# Mutations at the interface of a minibinder and a MarR-type protein

The target was an HTH marR-type domain-containing protein.

Target sequence: MNDFLIALEYEGITSRLKRLSDTLLYSTKDLYKSEGLDIDPNWNLIFRLLQEHSELTITEMADTLQFSHPAVIKIVKKMKKRGYINSYADKDDKRKQVLSLTDKAHQHIKTFEAYWTAGTEVVEDLLADSPNLLDELTKIEEKVNQLDYKQRVLLKLEK

Starting binder sequence: NLEEFLEELEEFLEFLDPEIRDAIIEAAKNVPPEEYDALIAFLESDDDDDDDGADAEAHLDYLFFLVEQQQ

The predicted pose of the binder on its target:
């Protein structure tokens, strides 16, 4: 047992979560690079929205995904640079800037979907022996939403 | 400096409705100068999965919130 973060128990939890998240993230990026796919994690969510809705604004995407506007903007900028998204004025309201998938995106989406599906199945396999993990994450998230971590720490310091 | 910050922000906001972009640029003029370096670093970063920029991201998102309240 040589894992220092595991030995720390509660003290190590935030670092362990970040380490696991980063591990899965960078493995995914490595997979896409090695397979010659010019996409990043989380782009599947934007692809899905634009397939379903045809045209959306940044704000509409951010609201639907519950992402920050800057986070959506970063994803969209990279997708446009790679040739997957068009941006233009809406034909019915020229004050409105809308986004849609390019012909390149439509040409490649089925290939990308195969990788996204495989990734989901891998996660299912990883969690097979931990069937309650998703529920336990929800419980913690609900507690933090009710009273955030900063406020909880401040209350402990008042003792 | 302010000019560098607003230039980076305008480029970052290129895909937004022009009225919204202009409103965010105007609101950004009230950002304290000590925050410019962190915000510029966030705006220039290609890494959309890095937690290091979380405060900068939240600050920028707050500007969007302020502008939407004016709608």
């Amino acid at each position: 047992m040589n894992d220092f973060l595991i030995a720390l128990e509660y003290e190590g939890i935030t670092s362990r979560l970040k380490r696991l998240s980063d591990t899965l993230l960078y493995s995914t990026k490595d997979l896409y690079k090695s397979e010659g796919l010019d996409i990043d994690p989380n782009w599947n969510l934007i692809f899905r929205l634009l397939q379903e809705h045809s045209e959306l604004t940044i704000t509409e995407m951010a609201d639907t995904l519950q992402f920050s506007h800057p986070a959506v903007i970063k994803i969209v900028k990279k997708m446009k640079k790679r040739g997957y998204i068009n941006s233009y004025a809406d034909k019915d309201d020229k004050r409105k800037q809308v986004l849609s998938l390019t012909d390149k995106a439509h040409q490649h989406i089925k290939t990308f979907e195969a990788y996204w599906t495989a990734g989901t199945e891998v996660v299912e396999d990883l969690l097979a022996d931990s069937p309650n993990l998703l529920d336990e994450l929800t419980k913690i998230e609900e507690k933090v939403n009710q009273l955030d971590y900063k406020q909880r720490v401040l209350l402990k310091l008042e003792k | 400096n302010l000019e560098e910050f607003l230039e980076e922000l305008e480029e970052f906001l290129e895909f937004l409705d022009p009225e919204i972009r202009d409103a965010i640029i105007e609101a950004a003029k009230n950002v304290p100068p000590e925050e410019y370096d962190a915000l510029i670093a966030f705006l220039e970063s290609d890494d959309d999965d890095d937690d290091d920029g979380a405060d900068a991201e939240a600050h920028l998102d707050y500007l969007f919130f302020l502008v939407e309240q004016q709608q």

Nothing was tested in the laboratory; all structures and effects on binding are a model's predictions.

## 1. D49->F

The loop mutation D49->F left predicted binding essentially unchanged. The aspartate had only grazed the target's Y26 and K29, whereas the phenylalanine packed against its L25. The new hydrophobic contact brought no clear benefit, and the starting design remained the baseline.

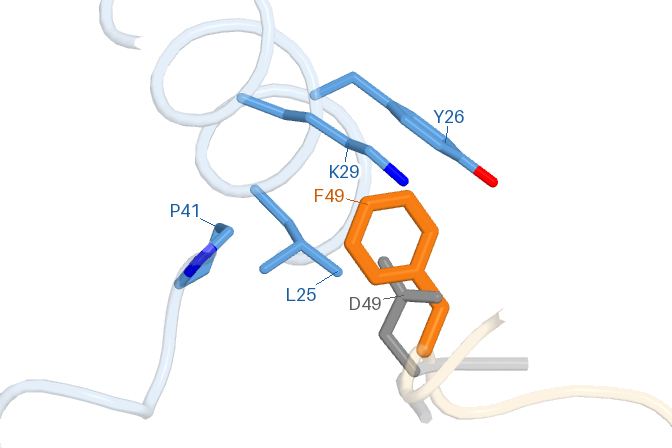
D49->F near target L25, Y26 and K29, with the old side chain gray, the new one orange and target residues blue. Only one of the repeated predictions is pictured each time, with dashes for its possible hydrogen bonds; a bond that most other predictions lack is treated as absent in the text.

## 2. F15->H, L16->I, F42->H

With F15->H and L16->I in a loop and F42->H in helix 3, the binder was predicted to bind far more weakly. In the baseline, F15 lay against target V76, K77, K80 and S87, L16 against I58, and F42 against P70 and K74. The variant could not be placed reliably, so its contacts were unknown and no single mutation could be blamed.

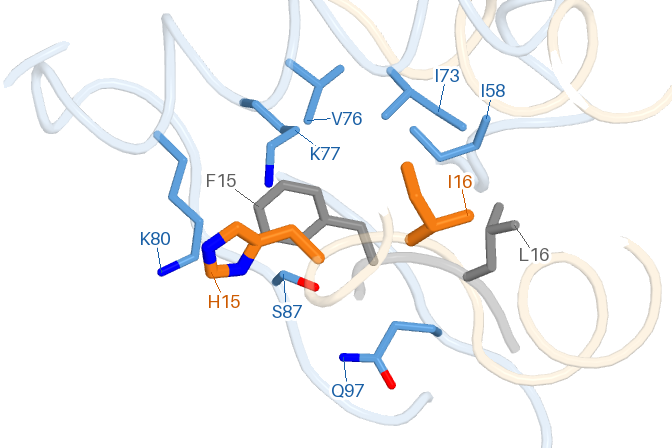
F15->H and L16->I, overlaid on the baseline pose, near target I58, V76, K77 and K80.

## 3. F12->E, D48->M, E68->D

The model rated F12->E, D48->M and E68->D together as much less likely to bind. In helix 1, F12 had covered target P70, I73, K74 and K77; glutamate offered only a salt bridge to K77, while binder E14 lost its own. In a loop, M48 removed a like-charge approach to target D40 and packed on I75. The shorter D68, in helix 4, lost the hydrogen bond to target H69. Ion pairing was probably a poor substitute for the ring's broad packing.

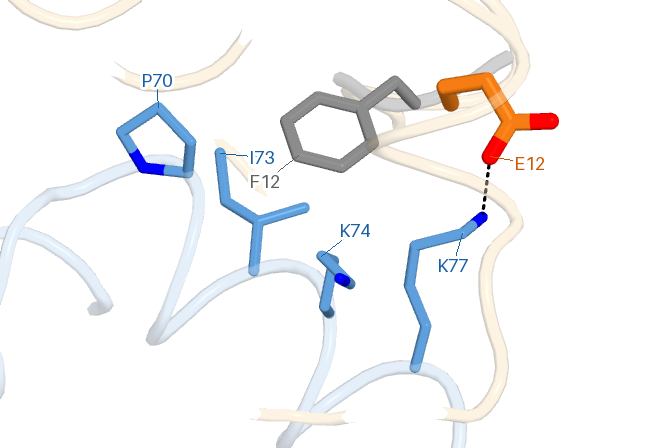
F12->E beside target P70, I73, K74 and K77.

## 4. D48->F, F64->Y, E68->I

Predicted binding weakened with D48->F, F64->Y and E68->I. F48 gained packing on target N42, A71, K74 and I75. In helix 4, F64 had rested on target H69, P70 and I73; tyrosine kept only H69 of these and hydrogen-bonded to T59. I68 could not hydrogen-bond to target H69. The losses along helix 4 may have outweighed the loop's gains.

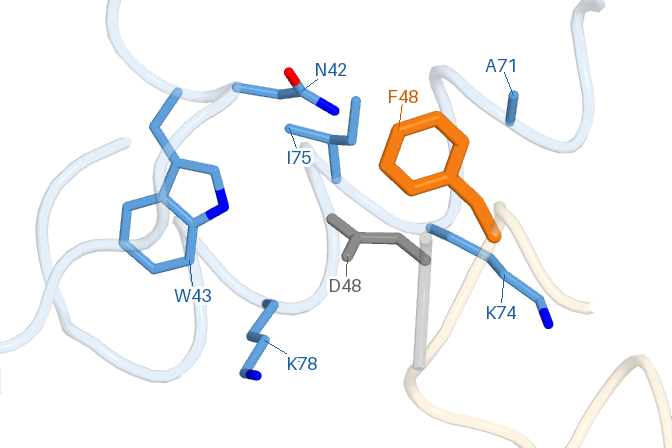
D48->F among target N42, A71, K74 and I75.

## 5. D17->N

On its own, the loop mutation D17->N was predicted to weaken binding. Aspartate had packed on target R95 and K96 and hydrogen-bonded to the backbone of Q97. Asparagine bonded to the backbone of R95 instead and packed on that residue alone. The two side chains are similar in size, suggesting that the negative charge or the Q97 bond mattered beside this basic loop.

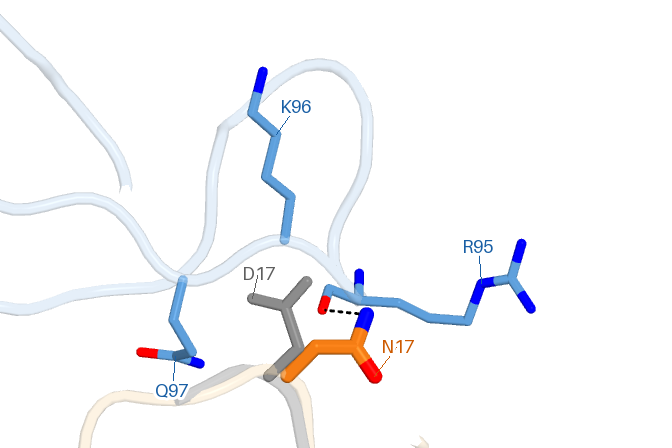
D17->N beside target R95, K96 and Q97.

## 6. F15->W

F15->W made the binder less likely to bind, by the model. Tryptophan touched the same target residues as phenylalanine: V76, K77, K80 and S87. However, binder F12 lost its packing on target K77, and binder E14 its salt bridge to that lysine. The larger ring apparently disturbed its neighbours without finding new partners.

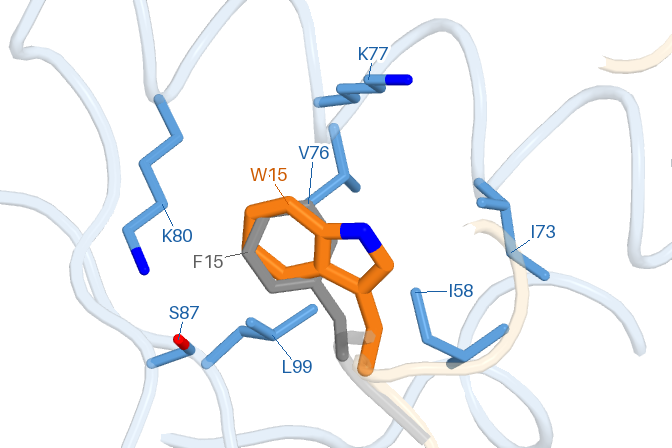
F15->W near target V76, K77, K80 and S87.

## 7. E19->Y, S45->T, D61->N

A variant carrying E19->Y, S45->T and D61->N was predicted to bind more weakly. Y19, in helix 2, packed on target R95, which glutamate had scarcely reached, and the loop residue T45 preserved a backbone hydrogen bond to target K74. The clearest loss lay in helix 4. D61 had packed on target S68 and P70 and hydrogen-bonded to both the backbone and side chain of H69, but asparagine merely brushed them. This made D61->N the likeliest cause, though it was not tested alone.

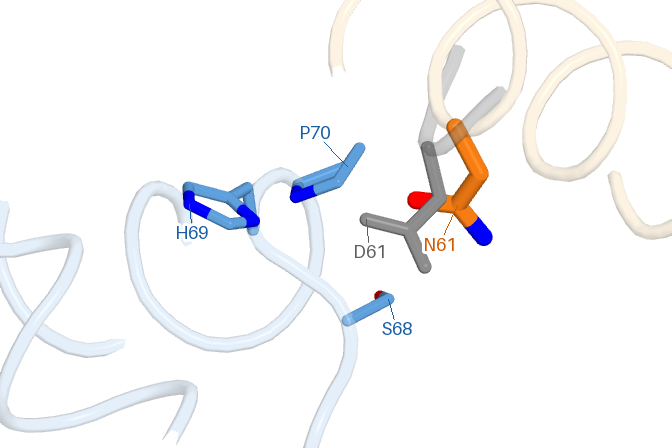
D61->N beside target S68, H69 and P70.

## 8. L13->D, F15->A, L60->E

Predicted binding fell sharply with L13->D, F15->A and L60->E, and the model found no dependable arrangement for the complex. L13, in helix 1, had lightly touched target I73, and L60, in helix 4, had packed on target P70. Charging both leucines could have disrupted the fold or the interface, while alanine removed the ring at 15 without supplying a polar group.

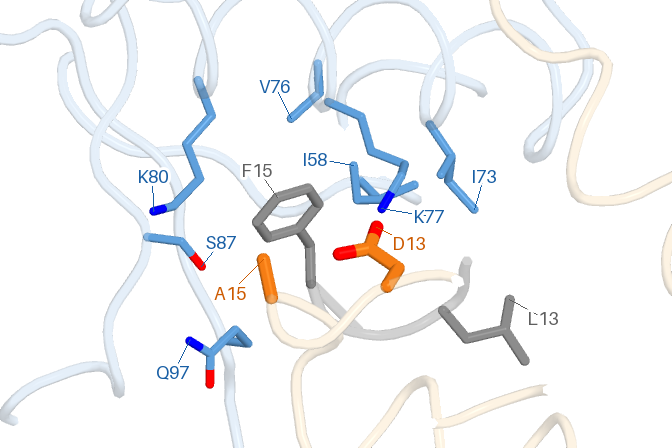
F15->A and L13->D, overlaid on the baseline pose, near target I73, V76, K77 and K80.

## 9. E19->Q, E57->Q, E68->Q

The combination of E19->Q, E57->Q and E68->Q was far less likely to bind, by the model. Position 19 remained marginal to target R95. In helix 4, Q57 kept the hydrogen bond to target S68 but not the packing, and both Q68 and the unchanged D61 lost hydrogen bonds to target H69. Removing negative charge opposite a surface rich in lysines may have added to the damage.

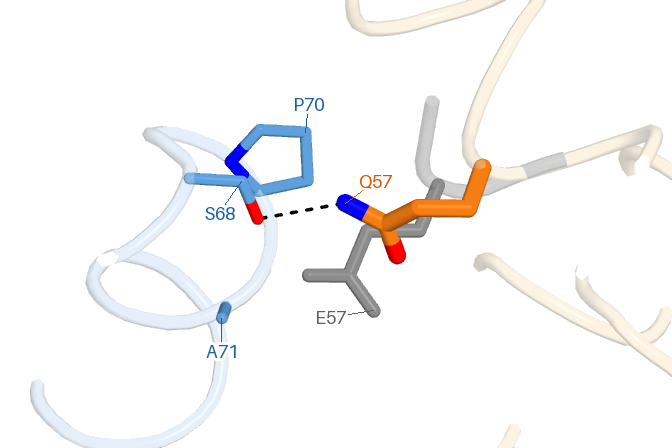
E57->Q near target S68, P70 and A71.

## 10. E14->K, D17->R, F64->Y

E14->K, D17->R and F64->Y produced a large drop in predicted binding, with no trustworthy placement of the binder. The loop residue E14 had paired with target K77, and D17 had lain against target R95 and K96, so reversing both charges plausibly caused repulsion. The tyrosine's share could not be separated.

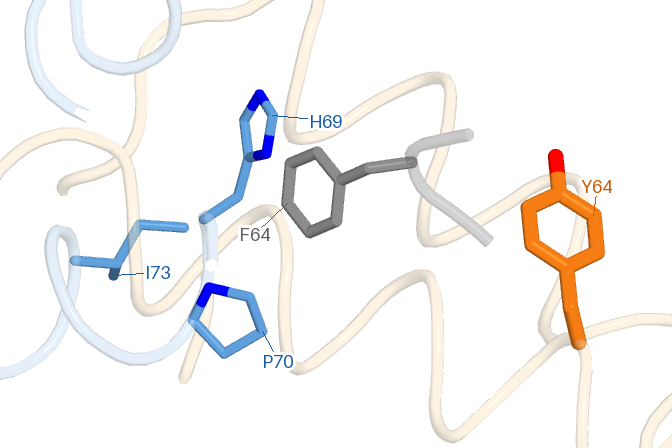
F64->Y, overlaid on the baseline pose, near target H69, P70 and I73.

## 11. F64->H

F64->H alone left the binder much less likely to bind, by the model, which could not settle on a bound structure. Phenylalanine had covered target H69, P70 and I73. Histidine is also a flat ring but is considerably more polar, so this patch probably called for a hydrophobic side chain.

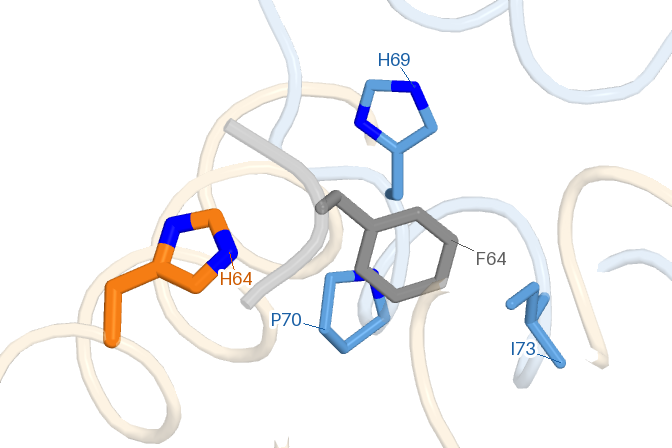
F64->H, overlaid on the baseline pose, beside target H69, P70 and I73.

## 12. F12->K, E14->Q, F15->Y

Much weaker binding was predicted for F12->K, E14->Q and F15->Y. All three positions had contacted target K77. Lysine put a positive charge where a ring had packed against lysines, glutamine could not form a salt bridge, and tyrosine added a hydroxyl. The variant's position on the target was uncertain, so these remained only possible causes.

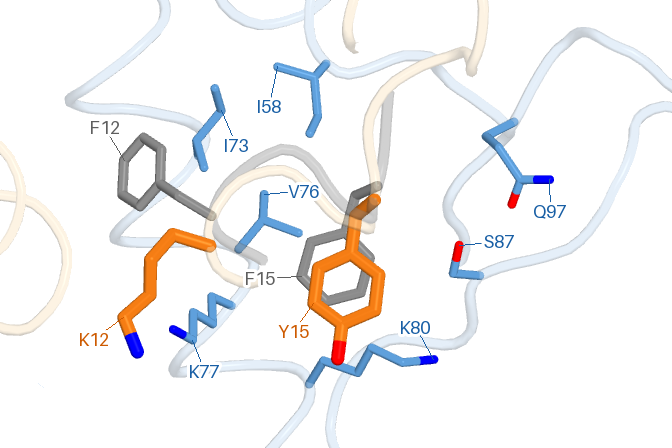
F15->Y and F12->K near target I73, V76, K77 and K80.

## 13. L13->S, D17->L, E68->S

With L13->S, D17->L and E68->S, the modelled likelihood of binding dropped steeply. L17 still packed on target R95 and K96, but lacked the charge and the hydrogen bond to Q97. Neither serine made a lasting contact, and binder D61 lost a hydrogen bond to target H69. Keeping the packing at 17 apparently could not offset these polar losses.

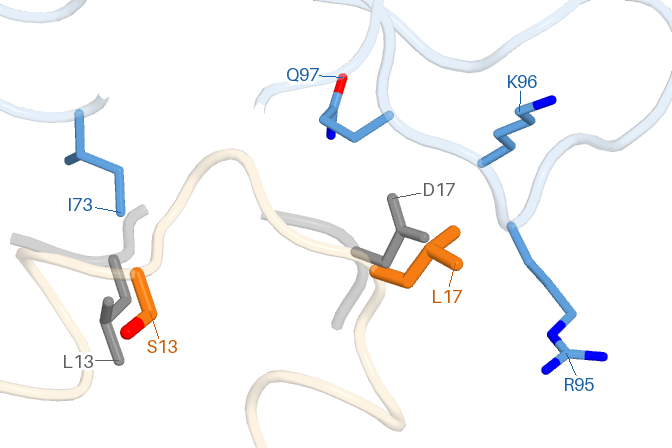
D17->L and L13->S near target I73, R95, K96 and Q97.

## 14. F42->D, D46->Y, L60->I

F42->D, D46->Y and L60->I were together predicted to bind far more weakly. D42 traded packing on target P70 and K74 for a salt bridge to K74. The loop residue Y46 packed on target K74 and K77, where aspartate had only skimmed K78, and I60 stayed on P70. The binder shifted, gaining contacts elsewhere but losing those of its F12 with target K77, F15 with V76 and D17 with R95. The ring at 42 may have helped hold the original orientation.

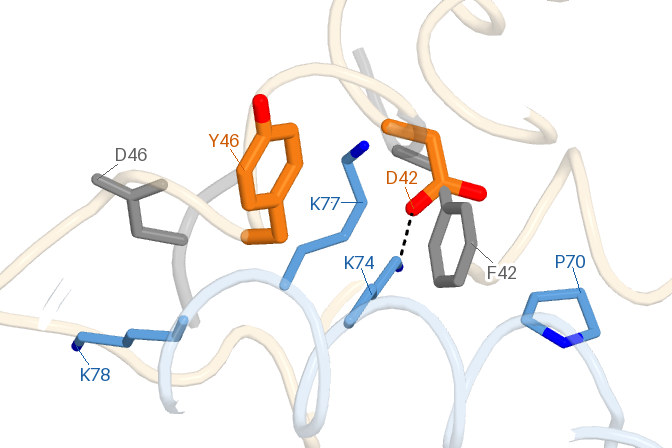
F42->D and D46->Y near target P70, K74, K77 and K78.

## 15. E19->D

E19->D made little difference to predicted binding, and the starting design stayed the baseline. Both acids barely reached target R95 from helix 2, so shortening the side chain had little to disturb.

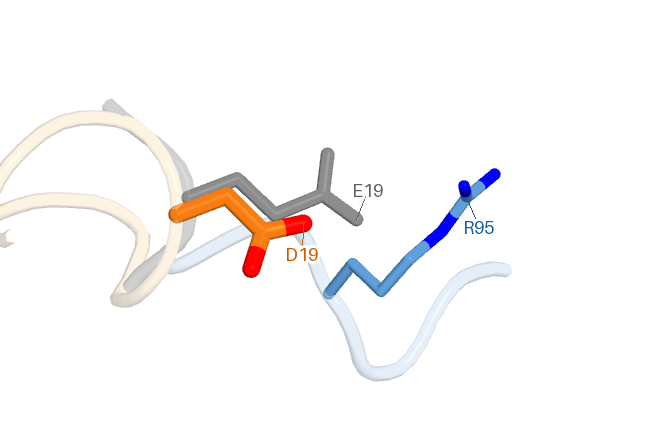
E19->D near target R95.

## 16. E14->W, F15->M, D49->E

The model judged the variant with E14->W, F15->M and D49->E less likely to bind. W14 packed on target K80 but gave up the salt bridge to K77, and M15 retained only V76 and K77 of the ring's partners. E49 gained packing on target L25 and a salt bridge to K29. Those gains seemingly did not cover the losses around target K77, which binder F12 also stopped touching.

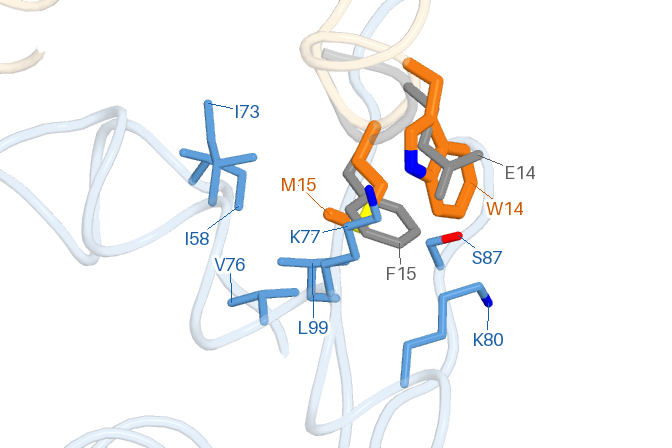
F15->M and E14->W near target V76, K77, K80 and S87.

## 17. F15->D

With F15->D, the binder was predicted to bind more tightly, and this variant became the baseline. Aspartate gave up the ring's packing on target V76 and K77, but formed a salt bridge to K80 and a hydrogen bond to S87. Binder E14 also gained a salt bridge to K80. The site therefore seemed better served by a short acid, which could engage the lysine's charge and the serine's hydroxyl, than by a hydrophobic ring.

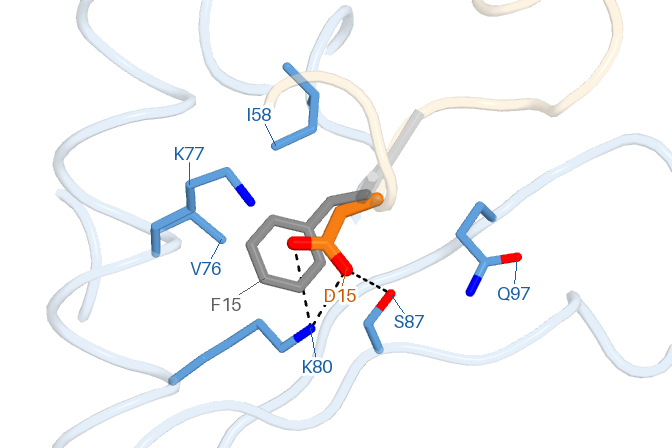
F15->D near target V76, K77, K80 and S87.

## 18. I20->L, F64->I, F65->T

Added to the D15 baseline, I20->L, F64->I and F65->T made binding more likely, by the model, and all were carried forward. Position 20, in helix 2, still only grazed target T59. I64 packed on target H69 and P70, as phenylalanine had in that baseline, showing that the contact needed no aromatic ring. T65, also in helix 4, lightly touched target H69, where F65 had made no regular contact. Binder E68 gained packing and a hydrogen bond with target T59. Smaller side chains may have let helix 4 settle more closely, but no mutation could be credited individually.

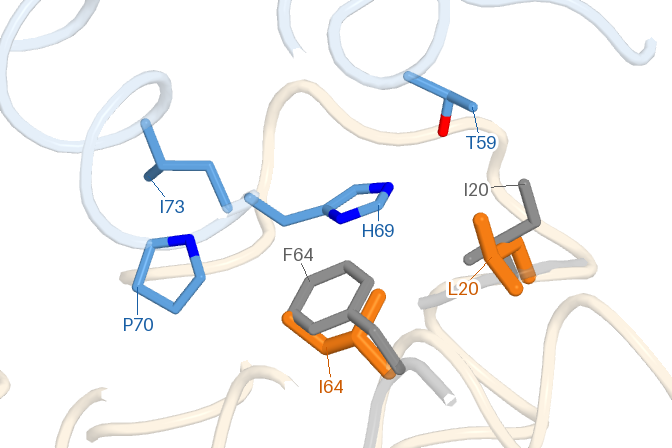
F64->I and I20->L near target T59, H69, P70 and I73.

## 19. E57->D

Predicted binding was about the same after E57->D, which was not kept. Aspartate preserved the charge and the hydrogen bond to target S68 but lost the packing on P70, suggesting that this packing contributed little.

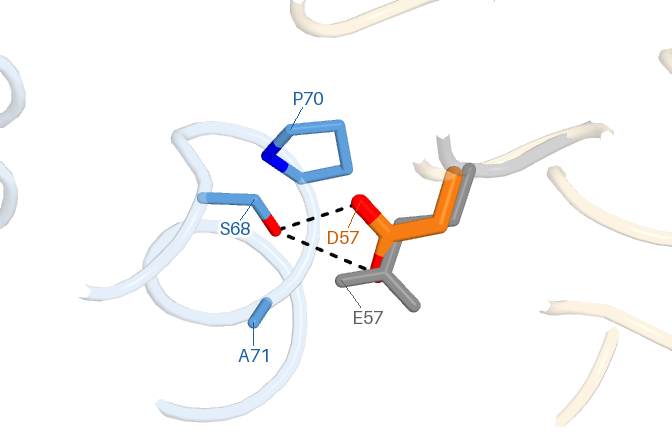
E57->D near target S68, P70 and A71.

## The final design and the target's preferences

The best design was variant 18, which carried F15->D, I20->L, F64->I and F65->T. It was predicted to bind more tightly than the starting design, with a confidently modelled interface.

Final binder sequence: NLEEFLEELEEFLEDLDPELRDAIIEAAKNVPPEEYDALIAFLESDDDDDDDGADAEAHLDYLITLVEQQQ

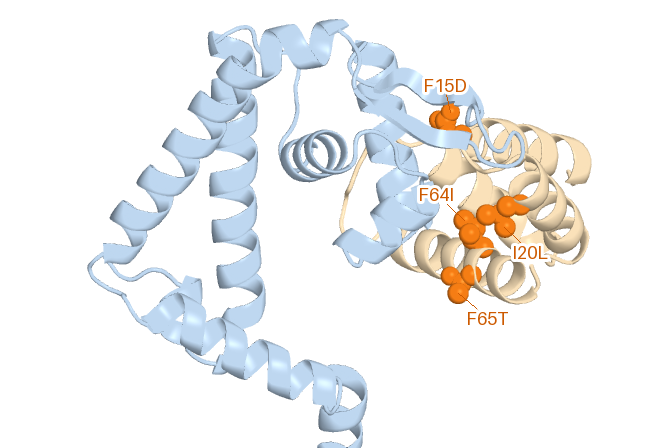
The final complex, with the target pale blue, the binder pale orange and side chains that differ from the start as orange spheres.

The predictions favored a hydrophobic centre with acidic edges. Binder F12, F42, L60 and I64 all packed on target P70, with the phenylalanines extending to I73, K74 and K77 between them. Position 64 accepted phenylalanine or isoleucine, whereas histidine was strongly disfavored. Polar replacements at the other three positions appeared only in poorly rated combinations.

Around this centre, the model favored binder E14 facing target K77 and K80, D15 facing K80 and S87, and D17 against R95 to Q97. Single mutations supported aspartate at both 15 and 17. Along helix 4, acids at 57, 61 and 68 supplied hydrogen bonds to target S68, H69 and T59, with either acid serving at 57. Binder L16 covered target I58, while positions 19 and 49 tolerated the single changes tried.

The predictions argued against neutralizing or reversing the interface acids, enlarging the ring at 15, and trading central packing for salt bridges or extra contacts in the outlying loop.